The target is a DUF5082 domain-containing protein from the Bacillaceae, and the sequence here may be just one domain of it. The binding site runs along its helices and takes in a loop, offering a mix of hydrophobic and charged side chains.

Target sequence: MSYSDMLDRIHAAISSQSADLEEKISRLKRAKSKIETEQNTSLEEIKQIKKPELDASWKGNRSEKFNEARDDAYNEMENIITDDYEGYKARIQSKIVMLEIEQGALSAARGLAHTADQLLSKGEEALEELGSTISDLKRRLF

Starting design, a 65-residue minibinder: MKRIRKLIKALEIMEMLVAEEEVEKGDDDDPDTKKVRKWLATMKKIFERVIRFSKPSAEDLEDLL

The predicted pose of the binder on its target:
């Protein structure tokens, strides 16, 4: 396989990996935004819901058990919408940062591939440096 | 996951207690029981949205996390 053919494969790999990263980051940002929007909507709705008023028409034991279950449901719902949703958003954000770091590494690889293009155009006087550059690119990408 | 199970159990207990009250009162025009049914329906709608919201995101999160 020639250096030209290897460099063609390197450019294709960079393009493919870059497209994959962009899609993953876009999906993660959309998921985080959806969680944030739903969190805000649900918090507003649960804050506006008033506890039902039970009058004397309900019997005492059943009323007490209902109020206890109601309070438990309200508290668990609120904790899901706050604590659990914050956890989901934090994990998503951490992954986005990791993928953005990977994007930076691909940007560096793209710069190195451009250098290899220029070395290829210089012909035989640059073959040792071109081979070394291609070897480095293969390690980064494969 | 623990919170979701606790919430489901609490909703089931409330549903059971409302059904028992309805049986005890017969043909149910009791305004207090109707208010409780309406409130419980609202809580269930919010809960279903919270659960449905995480389904598509859960697949994305599992693939990406």
């Amino acid at each position: 396989m020639s250096y030209s053919d290897m460099l063609d494969r390197i450019h294709a790999a960079i393009s493919s990996q870059s497209a994959d990263l962009e899609e993953k980051i876009s999906r993660l940002k959309r998921a985080k935004s959806k969680i944030e929007t739903e969190q805000n909507t649900s918090l507003e709705e649960i804050k506006q819901i008033k506890k039902p008023e039970l009058d004397a028409s309900w019997k005492g034991n059943r009323s007490e058990k209902f109020n206890e279950a109601r309070d438990d449901a309200y508290n668990e719902m609120e904790n899901i919408i706050t604590d659990d949703y914050e956890g989901y958003k934090a994990r998503i954000q951490s992954k986005i940062v990791m993928l953005e770091i990977e994007q930076g590494a691909l940007s560096a690889a793209r710069g190195l591939a451009h250098t290899a293009d220029q070395l290829l155009s210089k012909g035989e006087e640059a073959l040792e440096e071109l081979g070394s550059t291609i070897s480095d690119l293969k390690r980064r990408l494969f | 996951m623990k919170r979701i199970r606790k919430l489901i159990k609490a909703l089931e207990i409330m549903e059971m207690l409302v059904a028992e009250e309805e049986v005890e009162k017969g043909d149910d025009d009791d305004p207090d029981t109707k208010k409780v049914r309406k409130w419980l329906a609202t809580m269930k709608k919010i809960f279903e949205r919270v659960i449905r919201f995480s389904k598509p995101s859960a697949e994305d999160l599992e693939d990406l996390l």

The structures and binding effects that follow may be plausible, but all are computed and none is measured. Each variant is built on the best design so far, the incumbent, and compared with it.

## Variant 1: position 20

The first mutation is E to S at position 20, in the binder's first helix, where the glutamate lies against target R62 and forms a salt bridge with it. The change seems to leave predicted affinity about intact. Serine hardly reaches R62, but binder E21 and E24 also pair with that arginine in the starting design, which may make this bridge dispensable. The starting design remains the incumbent.

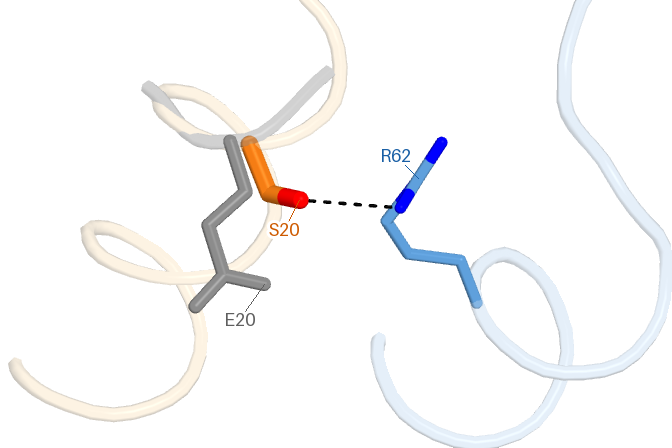
E to S at position 20 beside target R62, with the old side chain in gray, the new one in orange and the target in blue. Dashes in these pictures mark polar contacts in a single prediction; some don't hold up in repeat predictions, and the text doesn't count them.

## Variant 2: positions 14, 21 and 33

Three mutations come together: M to L at position 14, E to Q at position 21 and T to Q at position 33. Binder M14 rests on target F66, A69 and R70, E21 touches target W58 and pairs with R62, and T33 hydrogen-bonds to W58.

In this variant, the modelled interaction with the target is strengthened. L14 keeps methionine's partners, Q21 hydrogen-bonds to R62 and the backbone of target S57, and Q33 only grazes W58. Leucine may suit the hydrophobic patch by being less flexible, but no single mutation can take the credit. All three are carried forward.

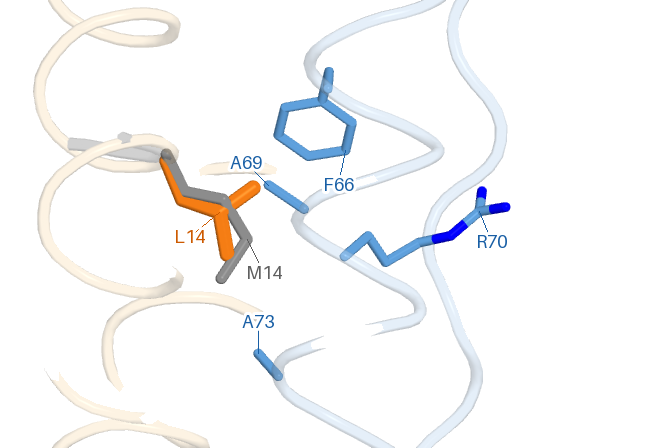
M to L at position 14, with target F66, A69, R70 and A73.

## Variant 3: position 39

Next is W to F at position 39, in the second helix, where the tryptophan sits against target I49, P52 and R70. The predicted affinity exceeds that of the incumbent. Phenylalanine keeps those partners and adds target A73 and Y74, suggesting that the smaller ring settles more fully between the target's helices. F39 is carried forward.

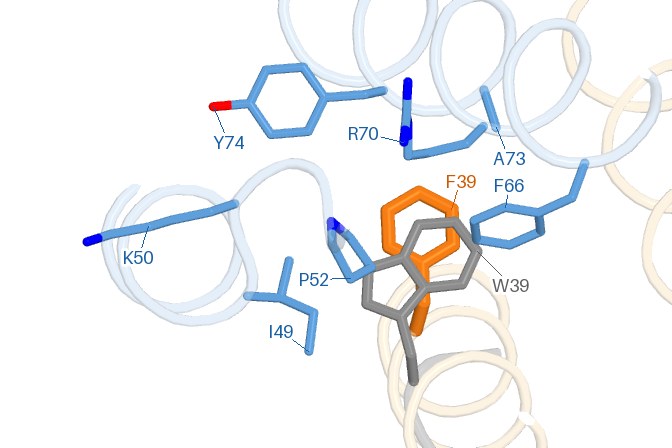
W to F at position 39, among target I49, P52, R70, A73 and Y74.

## Variant 4: position 43

One turn along, the mutation is M to Y at position 43, whose methionine touches target A73 and M77. This variant's computed binding falls far short of the incumbent's. Tyrosine meets the same residues, while binder I4, K6 and A10 each lose a contact. A rigid ring with a polar tip probably fits poorly where a flexible, nonpolar chain could adapt. M43 stays.

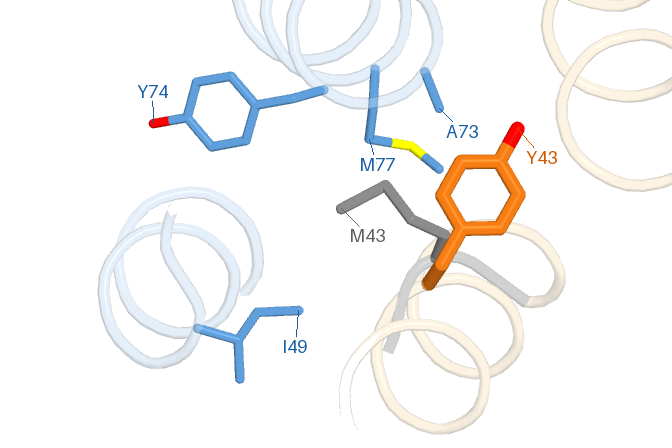
M to Y at position 43, with target I49, A73, Y74 and M77.

## Variant 5: position 24

Here the mutation is E to D at position 24, a first-helix residue that forms a salt bridge with target R62. With it applied, binding is predicted to be roughly maintained. Aspartate makes the same bridge, so the shorter acid apparently has enough reach. The incumbent keeps E24.

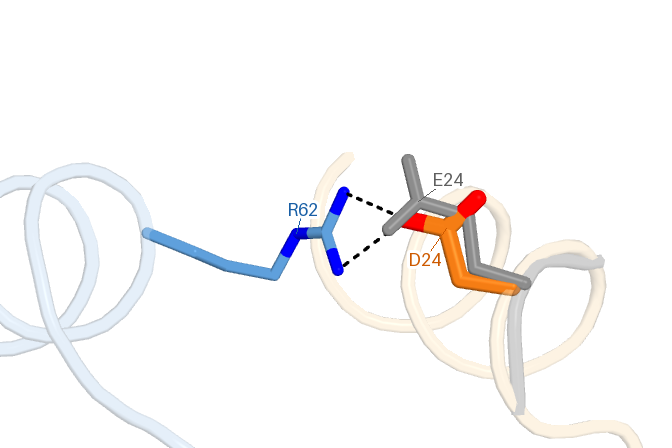
E to D at position 24, beside target R62.

## Variant 6: positions 6, 14 and 64

This variant combines K to M at position 6, L to Y at position 14 and L to Y at position 64. Binder K6 touches target D72 and pairs with E76, L14 rests on target F66 and A69, and L64 lies against target R27 and L28.

Predicted recognition of the target is far poorer. The modelled complex is too uncertain for any new contacts to be read. Losing a positive charge and adding bulky rings could both matter, but this variant cannot separate them. None of the mutations is kept.

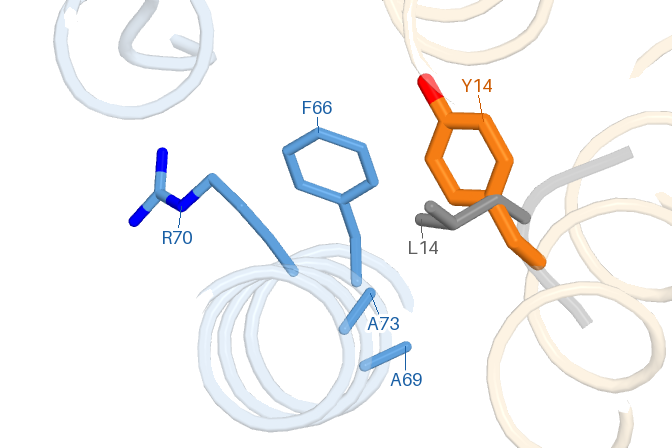
L to Y at position 14, with target F66, A69, R70 and A73.

## Variant 7: position 53

The mutation F to I at position 53 replaces a second-helix ring that contacts target I35 and Y88. It seems to enhance predicted affinity. Isoleucine holds on to both and also reaches target E38 and Y85. A compact, branched side chain probably nests among these residues better than a flat ring does. I53 joins the incumbent.

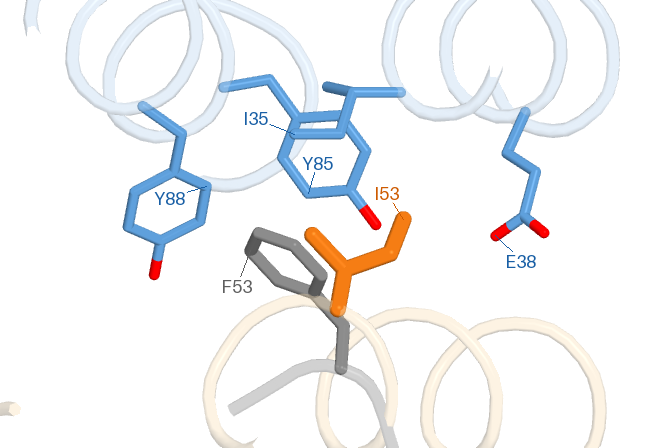
F to I at position 53, among target I35, E38, Y85 and Y88.

## Variant 8: positions 6, 46 and 57

The mutations are K to R at position 6, I to L at position 46 and S to V at position 57. Binder K6 touches target D72 and pairs with E76, binder I46 sits among target S42, I46, M77 and I81, and binder S57 just brushes target I35.

In this variant, the computed interaction is weakened. R6 keeps the salt bridge but leaves D72, L46 trades target I46 and I81 for E45, and V57 gains packing against I35 and Y88. Poorer packing at position 46 could be responsible, though the effects are mixed together here. The incumbent stands.

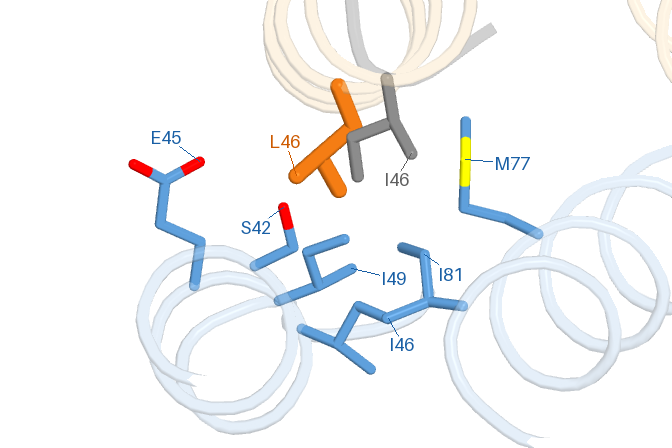
I to L at position 46, with target S42, E45, I46, I49, M77 and I81.

## Variant 9: position 46

Now I to L at position 46 comes alone, again replacing the isoleucine that touches target S42, I46, M77 and I81. The predicted affinity trails that of the incumbent. Leucine keeps the other partners but loses I81, as it does in variant 8. The two side chains are the same size, so the position of the branch is probably what matters. Isoleucine stays.

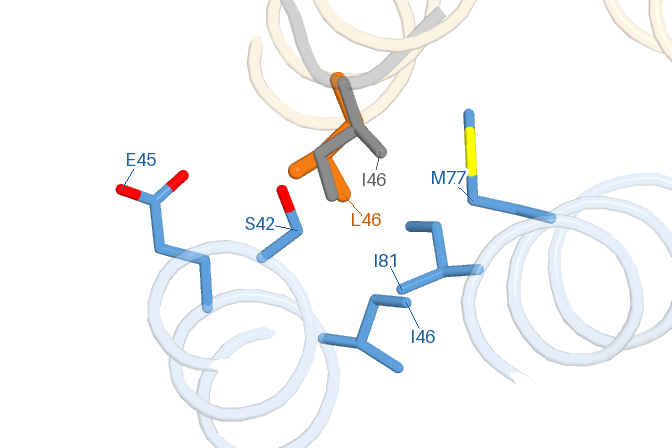
I to L at position 46 on its own, with target S42, E45, I46, M77 and I81.

## Variant 10: position 1

The mutation M to D at position 1 changes the binder's N-terminal residue, which has no stable contact with the target. This variant underperforms the incumbent in predicted binding. Aspartate makes no stable contact either. Distant contacts shift, with binder F39 leaving target A73, for example, but they offer no clear explanation. M1 is retained.

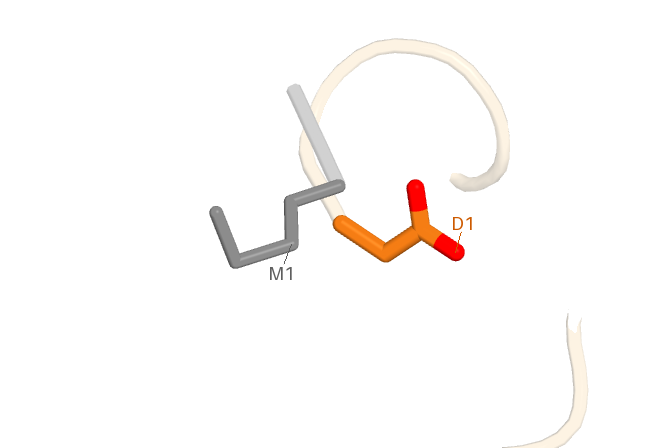
M to D at position 1, with no target residue close enough to draw.

## Variant 11: position 6

This time K to R at position 6 is the only mutation, at the lysine that touches target D72 and bridges to E76. With it applied, binding is expected to stay about the same. Arginine lets go of D72 but preserves the bridge, suggesting that either positive side chain serves. That also makes it an unlikely cause of the drop in variant 8. The incumbent keeps K6.

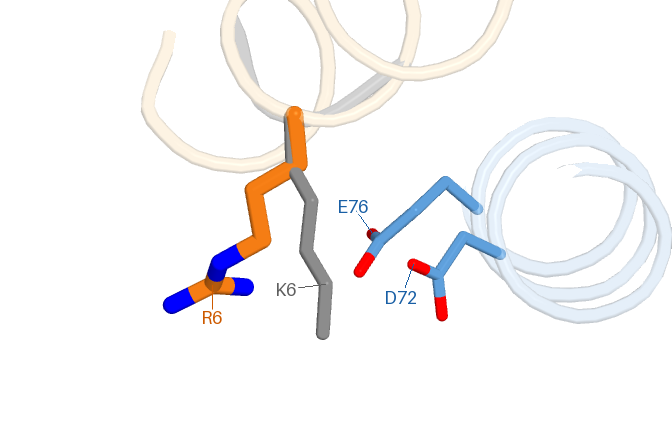
K to R at position 6, with target D72 and E76.

## Variant 12: position 14

Here L to Y at position 14 is made alone, replacing the leucine on target F66 and A69. Modelled recognition of the target is much poorer. Tyrosine touches both and adds R70, yet the salt bridges from binder K6 and E20 disappear, and binder L17 leaves target W58. The large ring may push the first helix out of place, which could also account for variant 6. L14 stays.

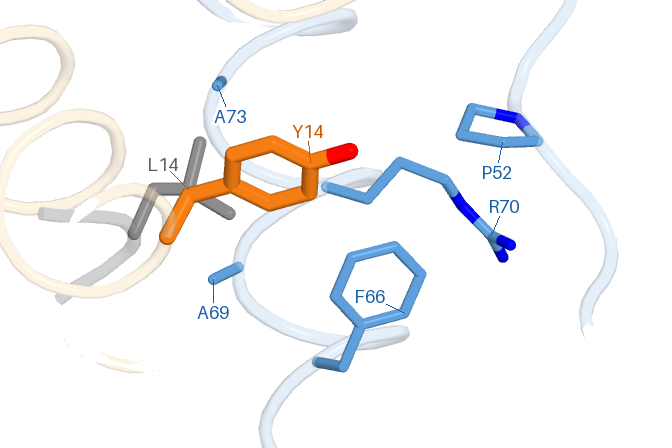
L to Y at position 14 on its own, with target P52, F66, A69, R70 and A73.

## Variant 13: position 7

The mutation L to H at position 7 changes a first-helix residue lying on target A73 and M77. It seems to diminish predicted affinity sharply. Histidine keeps both contacts and even hydrogen-bonds to the backbone of A73. That bond probably cannot repay the cost of taking a polar ring out of water and into a hydrophobic patch. L7 is retained.

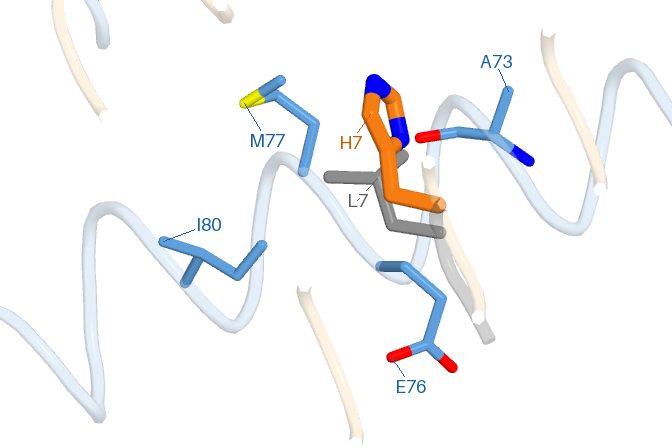
L to H at position 7, with target A73, E76, M77 and I80.

## Variant 14: position 13

Next comes I to A at position 13, where the first helix touches target A69. In this variant, the predicted interaction is essentially preserved. Alanine scarcely reaches A69, so this contact appears to contribute little. The incumbent keeps I13.

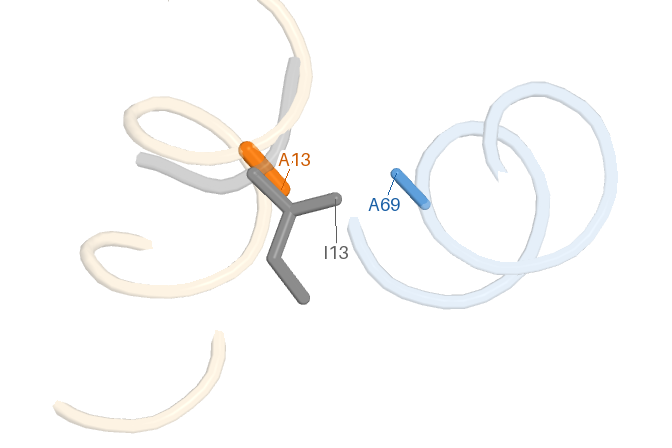
I to A at position 13, beside target A69.

## Variant 15: position 43

The mutation M to F at position 43 replaces the methionine on target A73 and M77. The computed affinity is lower than the incumbent's. Phenylalanine adds target I49 and Y74, but binder L17, Q21 and D32 lose contacts elsewhere. Since tyrosine also fares poorly here, a rigid ring probably disturbs the overall fit, and tyrosine's hydroxyl may add a further penalty. M43 stays.

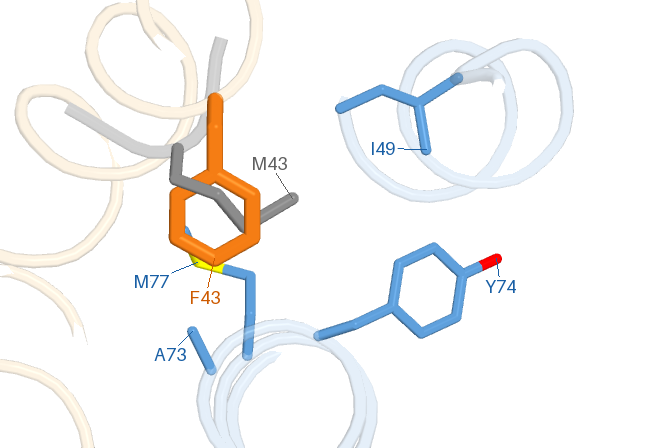
M to F at position 43, with target I49, A73, Y74 and M77.

## Variant 16: position 35

With K to Y at position 35, the second helix changes where it meets the target's loop. The lysine hydrogen-bonds to the backbone of target E53, touches L54 and forms a salt bridge with D55.

This variant's predicted binding underperforms the incumbent's. Tyrosine rests on target K51 and L54 and bonds to the backbone of I49, but the links to E53 and D55 are gone, as is binder D32's hold on target A56. This acidic stretch of loop likely prefers a positive partner. K35 is retained.

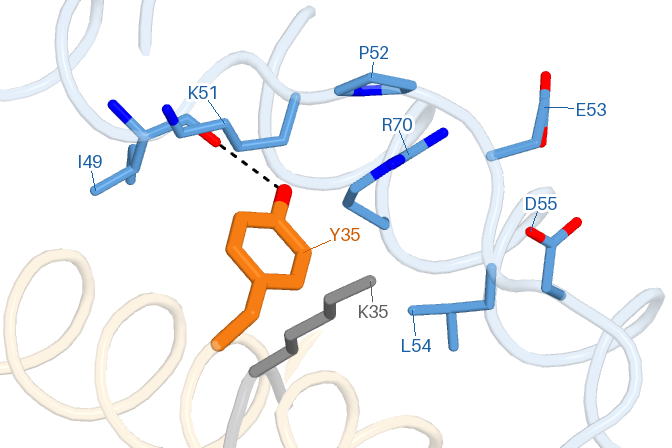
K to Y at position 35, with target I49, K51, E53, L54 and D55.

## Variant 17: position 3

The mutation R to H at position 3 replaces a first-helix arginine that lies on target N79 and I80 and forms salt bridges with D83 and D84. With it applied, binding is predicted to be reduced. Histidine keeps the packing and hydrogen-bonds to target E76, but the bridges vanish. Shorter and mostly uncharged, it is probably a poor match for these aspartates. R3 stays.

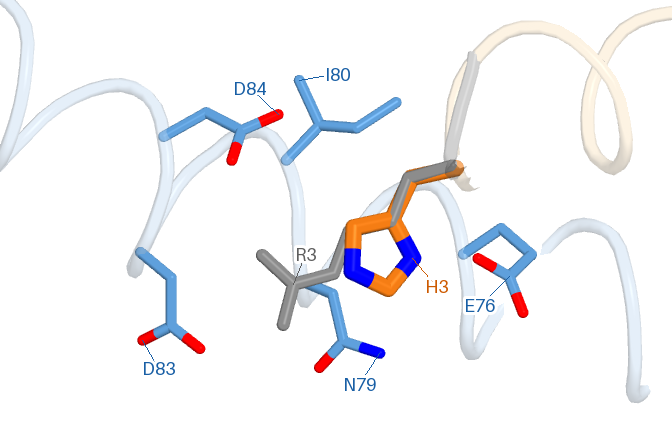
R to H at position 3, with target E76, N79, I80, D83 and D84.

## Variant 18: positions 24, 49 and 50

This variant brings together E to D at position 24, R to K at position 49 and V to G at position 50. Binder E24 pairs with target R62, R49 hydrogen-bonds to target S42 and pairs with E45, and V50 sits on target I80 and Y85.

Computed recognition of the target is poorer. The salt bridges survive, but K49 loses the bond to S42, and G50 makes only glancing contact with Y85. Glycine also tends to destabilize helices. Since D24 is tolerated in variant 5, suspicion falls on positions 49 and 50, though neither is tested alone. The incumbent stands.

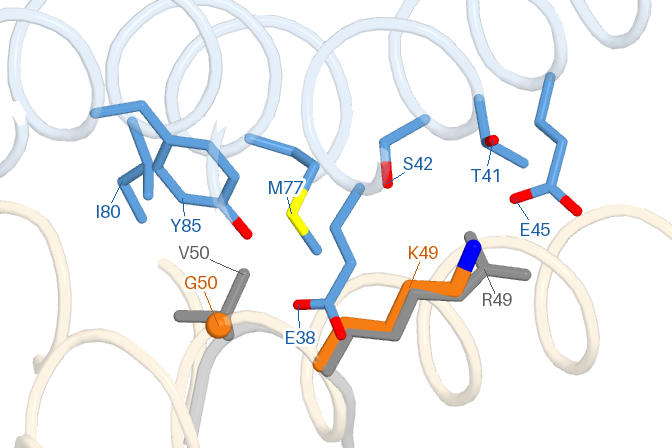
R to K at position 49 and V to G at position 50, with target S42, E45, I80 and Y85.

## Variant 19: position 65

The mutation L to M at position 65 changes the binder's C-terminal residue, which touches target K95. It seems to leave predicted affinity largely intact. Methionine finds no lasting contact, suggesting that this tip adds little. The incumbent keeps L65.

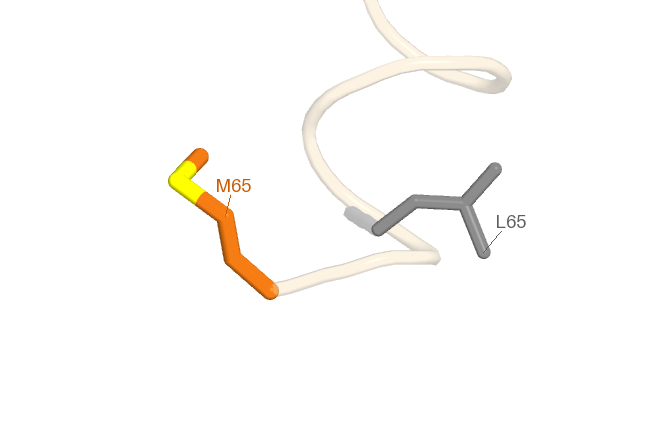
L to M at position 65, with the old binder laid onto the new pose and no target residue close enough to draw.

## The overall best design

The best design is variant 7, which carries L14, Q21, Q33, F39 and I53. Its predicted binding is far better than the starting design's, and its interface is modelled with confidence.

Final sequence: MKRIRKLIKALEILEMLVAEQEVEKGDDDDPDQKKVRKFLATMKKIFERVIRISKPSAEDLEDLL

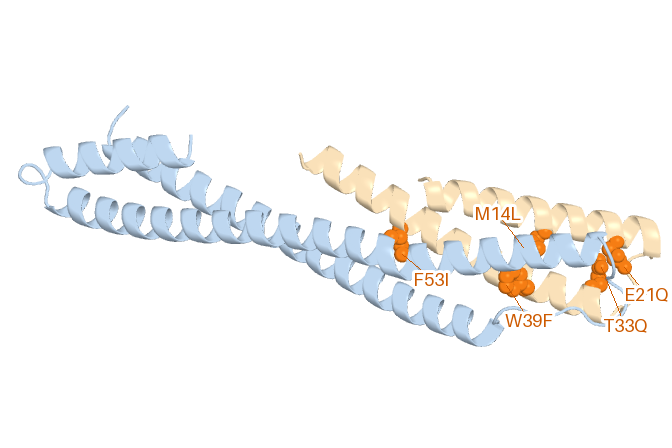
The whole final complex, with the target in pale blue, the binder in pale orange and side chains that differ from the start as orange spheres.

## What this target wants

The predictions favor a hydrophobic core of closely fitted side chains. On the binder's first helix, that means leucine at position 7 against target A73 and M77, and a nonaromatic side chain such as leucine at 14 against F66 and A69. On the second, it means phenylalanine at 39, flexible methionine at 43, isoleucine at 46 reaching target I81, and isoleucine at 53 beside target Y85 and Y88. Binder V50 is probably worth keeping too.

Around that core, the predictions favor positive side chains facing the target's acids: arginine at 3 for D83 and D84, lysine or arginine at 6 for E76, and lysine at 35 for D55. Binder positions 13, 20, 24 and 65 tolerate the substitutions tried.

The changes they disfavor are tyrosine at 14 or 35, aromatic rings at 43, histidine at 3 or 7, leucine at 46 and, for unclear reasons, aspartate at 1. An extra local contact is no guarantee of better predicted binding, especially when it costs contacts elsewhere.